# A nanobody against a putative pre-16S rRNA nuclease

The target is a putative pre-16S rRNA nuclease, or possibly one domain of it, from an Acidimicrobiaceae bacterium. The site combines a strand region, including L24, V26, P27 and S28, with helical surfaces between I101 and D135.

Target sequence: MRTVALDMGDKRIGIAVSDSNGLLAVPSRVFKRGSDRLGDLRKLASELAEYDAMTVVVGLPLSLSGEIGPKAMMVLEEIELLRAELPNLAVVTHDERMSTISASRALFDAGRSSRSLRQVVDASSAAIILQSWLDANRN

Starting nanobody: QVQLVESGGGLVQAGGSLRLSCAASGFTLSISFAAWYRQAPGKEREWVAAIFGSPILAKYADSVKGRFTISRDNAKNTVYLQMNSLKPEDTAVYYCYVFDDDHYWGQGTQVTVSA

In silico complex, binder last:
């Protein structure tokens, strides 16, 4: 069973995919946003269908206190649009406040000072989100 | 030009140890996802160990847990696989994998474990 994860950024969406055994999260690619939000999400949904996945995990960027801020609200809205385009896939959230994800994101954010590194950082952040979800759902 | 060069393979008796190295050039490993895979003759390539992110997160296939350790040395831009308590079934070509701006593979290094 394959699982895909998304790191829904303002300009770019990082994509990671589980290996065939569902044990390892591997960075895959980055989807670059344009000016048409709904069109971008429809194209993203088409690309997600290519992974032959049953589940899409979306990182949810809650505030440290657990409140839904503007970024989390936008992600939740986009999740509903993705669900409409992907009726046969489970689209679920994963709380990014997990200590491993938070620490890794801070160091990745420090490394995002260069445009040449952004694709590595975005896809790797998605892989950390996915690995955290896989570990939590393995029993 | 991005390049991955594995080294450290060889012939070793069961119970022995080897340390594989994967030296990277053309990009910085400190924020890259890196992994080791292996392929035995007639078998599909399988994942062995992975290291990504910071703090350093390491994951291992069940068949190697407790025996193998993945690490990296950012100053040397190198990923390592320490292989202890080697078994004949660990015999394979070992490949380094790195995700950076694309997916990169090394050419592989042979590990042979004799009974």

All structures and effects here come from computational prediction, not from measurement. Numbering runs sequentially along each chain, with no antibody scheme. Each trial changes the nanobody and is compared with the parent sequence, the best design up to that point.

## CDR3 and position 54 of CDR2

Trial 1 changes F to S at position 99 and D to W at position 100, and is predicted to impair binding severely. In the parent, F99 rests against the target's P27, S28 and A123, and D100 against its V120. The variant has no reliable placement, perhaps because serine cannot fill the ring's space.

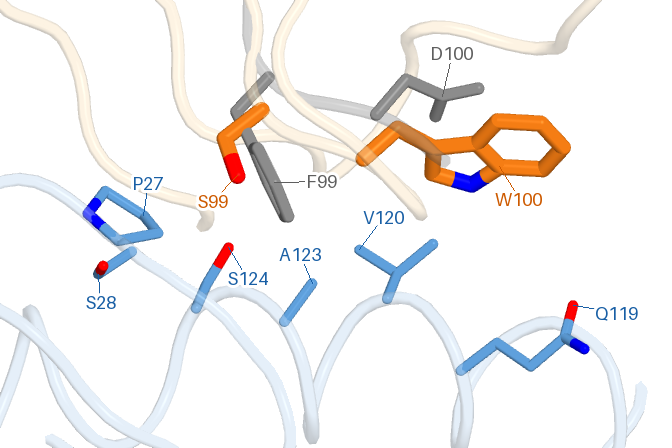
Changes at 99 and 100 near target P27, S28, V120 and A123, with old side chains gray, new ones orange and target residues blue. Each close-up shows one of several predicted models, with close polar atoms joined by dashes; the text counts only contacts that most of the models share.

Trial 2, S to E at position 54 with F to L at position 99, is predicted to be strongly deleterious. Again the complex cannot be modelled confidently. Leucine may be a poor substitute for a flat ring, or glutamate may be unwelcome beside the target's L107, which S54 grazes.

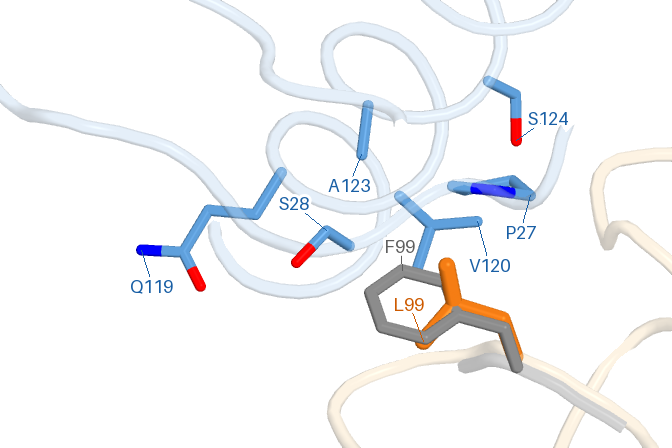
F to L at position 99, near target P27, S28 and A123.

In trial 3, S to L at position 54 and D to E at position 101 are predicted to improve binding. L54 makes a firm hydrophobic contact with the target's L107, while the longer E101 hydrogen-bonds to target S116. The binder's T28 and I31 also gain contact with target R112. Either change could be responsible, and both enter the parent sequence.

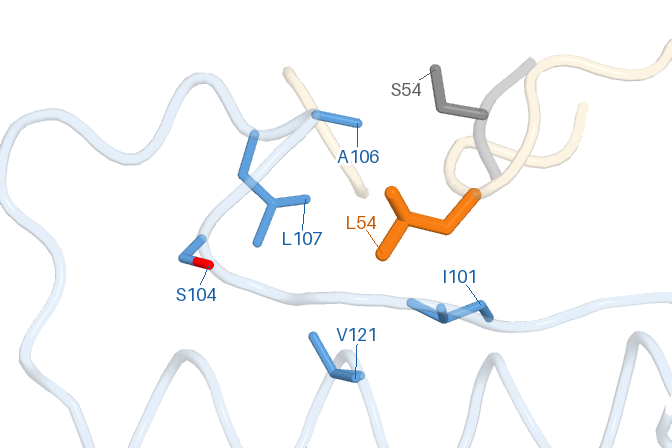
S to L at position 54, near target S104, L107 and V121.

## Contacts across the CDR loops

Trial 4 pairs F to Y at position 52 with H to K at position 103, and is predicted to impair binding. The tyrosine adds hydrogen bonds to the target's A25 backbone and Q131, but loses phenylalanine's contacts with L24 and A127. Lysine gives up histidine's hydrogen bond to the target's S28 backbone, and CDR1 loses touch with target R112. The losses apparently outweigh the gains.

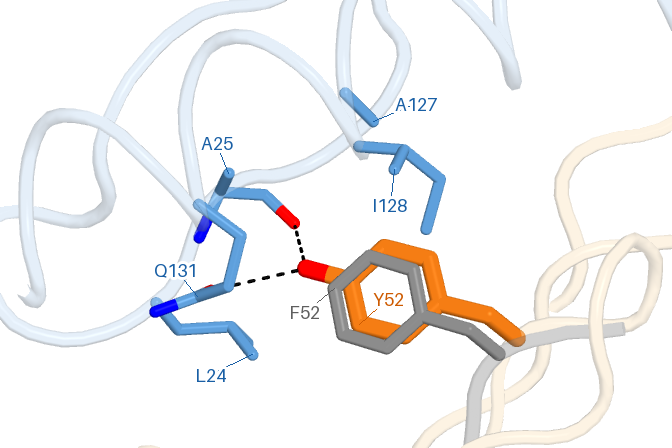
F to Y at position 52, near target L24, A25 and Q131.

Trial 5 changes T to I at position 28, F to V at position 33, F to S at position 99 and D to N at position 100. The predicted effect is highly deleterious, with no dependable binding arrangement. Both rings that cover the target's strand region are gone, as is the charge behind the parent's salt bridge from D100 to target R112.

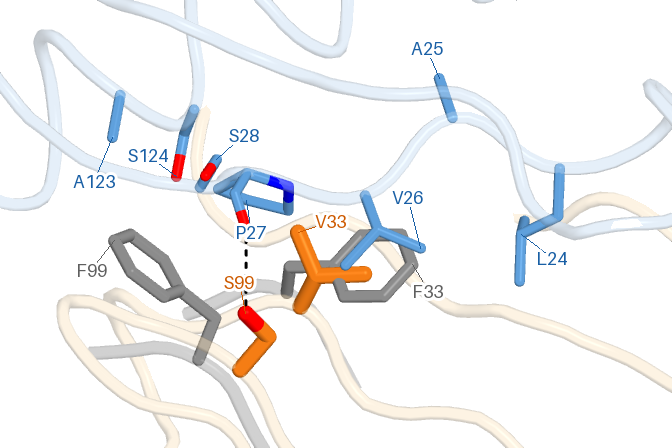
Changes at 33 and 99, near target L24, V26, P27 and S28.

I to F at position 31 and L to N at position 54, in trial 6, are predicted to be deleterious. F31 meets the target's F108 but abandons isoleucine's partners L107, R112 and V120. Polar N54 only brushes target L107, and the D100 salt bridge disappears. Reduced hydrophobic cover is a plausible cause.

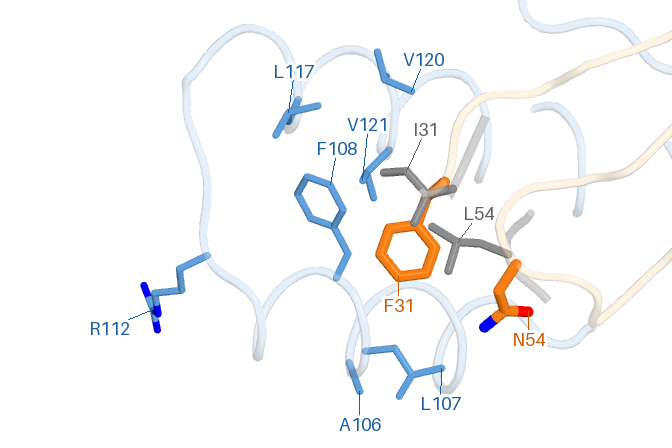
Changes at 31 and 54, near target L107, F108, R112 and V120.

Trial 7 changes P to G at position 55, L to R at position 57, D to N at position 100 and H to K at position 103. It is predicted to impair binding greatly, and its placement is uncertain. The replaced side chains include P55, which lies against target I128, and D100, the partner of target R112. Glycine may also loosen CDR2.

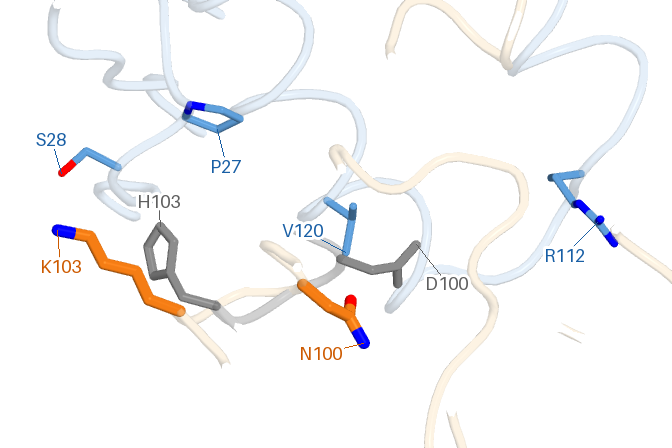
Changes at 100 and 103, near target S28, R112 and V120.

Trial 8 combines F to Y at position 33, F to S at position 52, P to S at position 55 and D to F at position 100, and is predicted to be deleterious. The nanobody docks differently. Y33 hydrogen-bonds to the target's I68 backbone, both serines bond to target E77, and F100 finds no stable partner. These contacts seem not to compensate for leaving the hydrophobic surface around target L24 and I128.

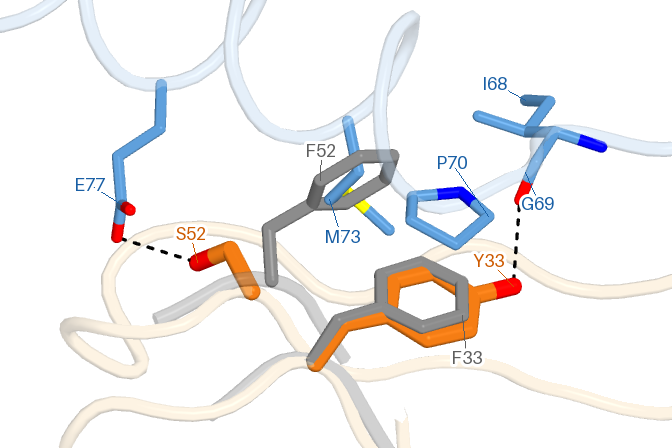
Changes at 33 and 52 near target I68, M73 and E77, with the parent overlaid on the variant.

## Positions 31, 33 and 52 and their surroundings

Trial 9, I to Y at position 31 with F to Y at position 52, is predicted to be neutral. Y31 lies against the target's F108, L117 and V121, and Y52 hydrogen-bonds to the target's A25 backbone and Q131. Meanwhile, the binder's D100 and D62 lose their salt bridges to target R112 and R138. The exchange appears roughly even, and the parent stays.

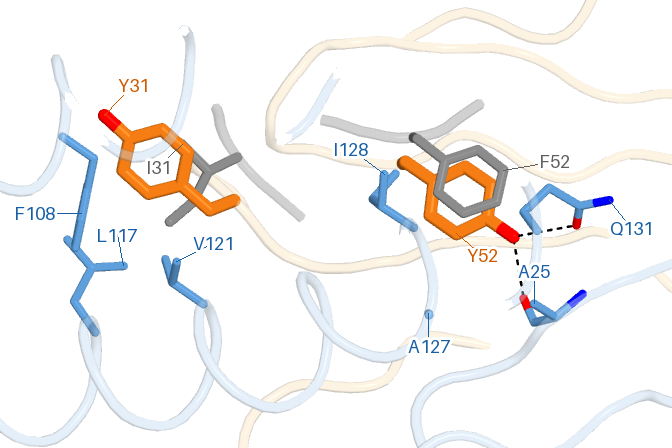
Tyrosines at 31 and 52, near target A25, F108, L117 and Q131.

Trial 10 changes F to V at position 33, P to Y at position 55, D to Q at position 100 and E to N at position 101. Binding is predicted to be badly impaired, and no convincing complex emerges. Valine may fall short of the target's L24, V26 and P27, tyrosine may crowd target I128, and CDR3 loses the acids that engage target R112 and S116.

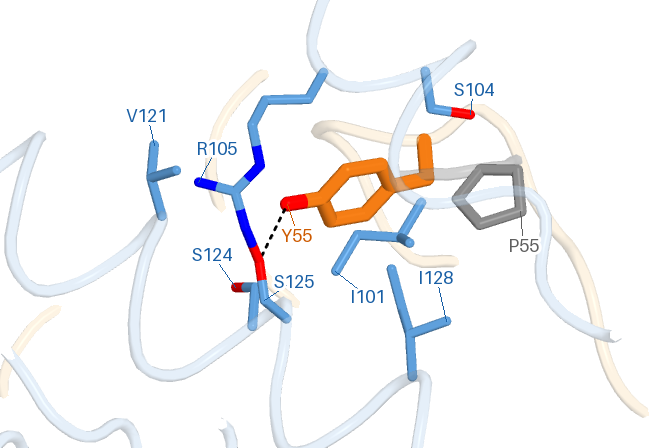
P to Y at position 55, near target I101, S104 and I128.

Trial 11 changes S to T at position 30, F to L at position 33, A to V at position 50 and F to L at position 52, and is predicted to be very deleterious. The variant's position cannot be established. In the parent, F33, A50 and F52 all meet the target's L24, so shape may matter here as well as hydrophobicity.

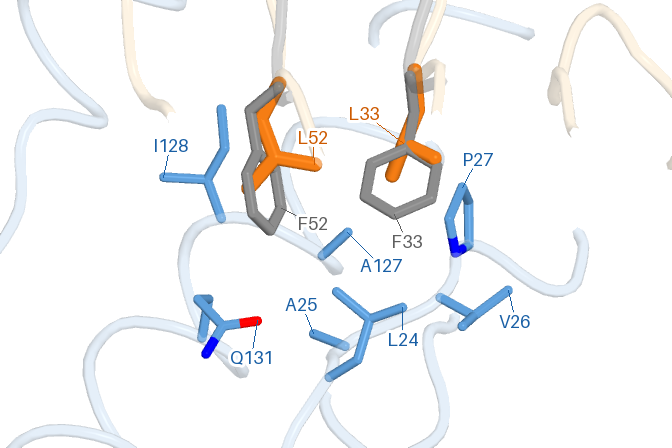
Leucines at 33 and 52, near target L24, V26 and I128.

Trial 12 brings together I to Y at position 31, F to Y at position 52, D to S at position 100 and H to K at position 103, and is predicted to be beneficial. The tyrosines sit much as in trial 9, and the binder's Y37 hydrogen-bonds to target D19 in both trials. S100 skims target V120, while K103 touches target S28 without a hydrogen bond.

Since the tyrosines alone are predicted to be neutral, the advantage seems to need one or both CDR3 changes, though the contacts do not show why. All four changes join the parent sequence.

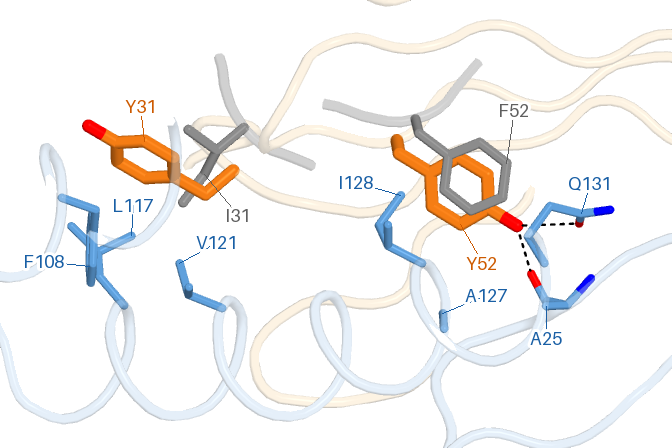
Tyrosines at 31 and 52, near target A25, F108, V121 and Q131.

## CDR2 and the neighboring CDR1

Trial 13 changes L to I at position 29, S to E at position 30, P to A at position 55 and S to D at position 100, and is predicted to impair binding sharply. The parent's P55 now nestles against the target's T100, I101 and S104, contacts that alanine loses. The other replaced residues have little or no contact before or after.

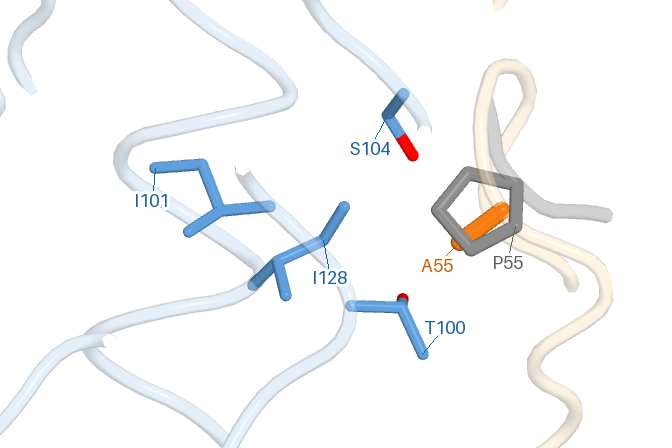
P to A at position 55, near target T100, I101 and S104.

In trial 14, G to A at position 53 and P to A at position 55 are predicted to be deleterious. A53 reaches the target's F108, but Y31 loses that partner and A55 has none. L54 trades target S104 and V121 for L107, suggesting that the loop has shifted.

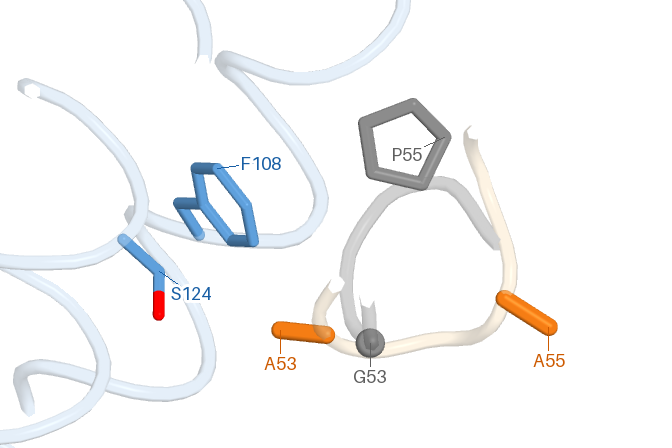
Changes at 53 and 55 with target F108 and S124, the parent overlaid on the variant.

Trial 15 changes S to G at position 32, L to I at position 54, P to A at position 55 and A to I at position 58. A large impairment of binding is predicted. Where L54 contacts the target's S104, F108 and V121, I54 only grazes L107, and A55 again has no steady contact. The binder's I56 takes over part of this surface, but its F33 loses target L24.

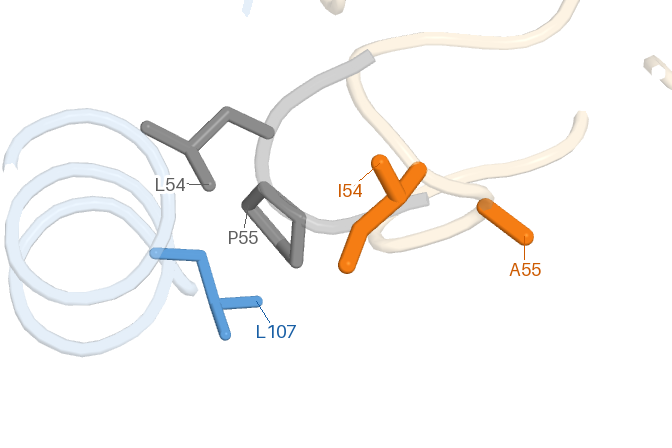
Changes at 54 and 55 near target L107, the parent overlaid on the variant.

Trial 16, L to I at position 29 with P to A at position 55, is predicted to be strongly deleterious. Proline's contacts vanish, and the binder's F33 parts from target L24. Position 29 has no steady target contact, so any effect there is probably indirect. Proline's rigid ring may help seat CDR2, although it is never changed alone.

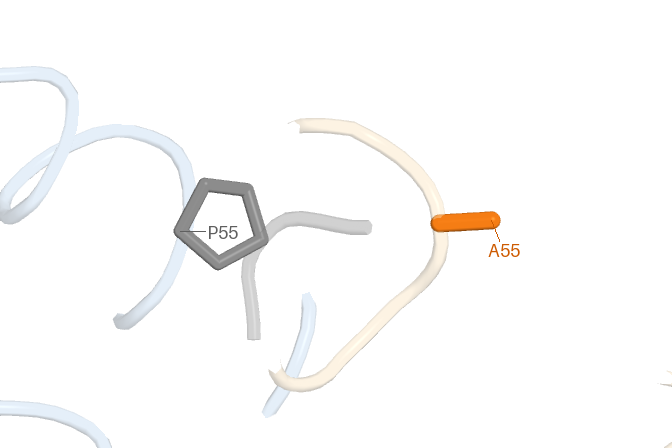
P to A at position 55, the parent overlaid on the variant, with no target residue near enough to draw.

## What the target asks of a binder

The best design is that of trial 12, which also carries the changes from trial 3. It is predicted to bind far better than the starting nanobody, with moderate confidence in the modelled interface.

Final nanobody: QVQLVESGGGLVQAGGSLRLSCAASGFTLSYSFAAWYRQAPGKEREWVAAIYGLPILAKYADSVKGRFTISRDNAKNTVYLQMNSLKPEDTAVYYCYVFSEDKYWGQGTQVTVSA

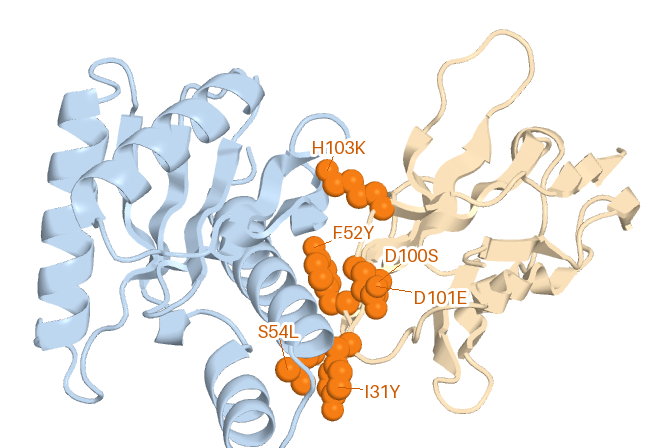
The final complex, with the target pale blue, the binder pale orange and side chains that differ from the start as orange spheres.

Over the target's L24 to S28, the predictions favor phenylalanine at binder positions 33 and 99, with W47 and A50 also covering L24. Against the target's helices, they favor L54 and P55, together with a Y31 that meets F108, L117 and V121. Y52 combines hydrophobic contact with hydrogen bonds to the target's A25 backbone and Q131. The tyrosines are favored only in combination with S100 and K103.

Among the polar and charged side chains, the binder's Y37 bonds to target D19, K59 pairs with target D135, and E101 reaches target S116. The salt bridge to target R112 appears dispensable.

The predictions argue against smaller side chains at 33, 52 and 99, polar ones at 54, and replacing P55. Because every trial combines changes, these preferences remain inferences.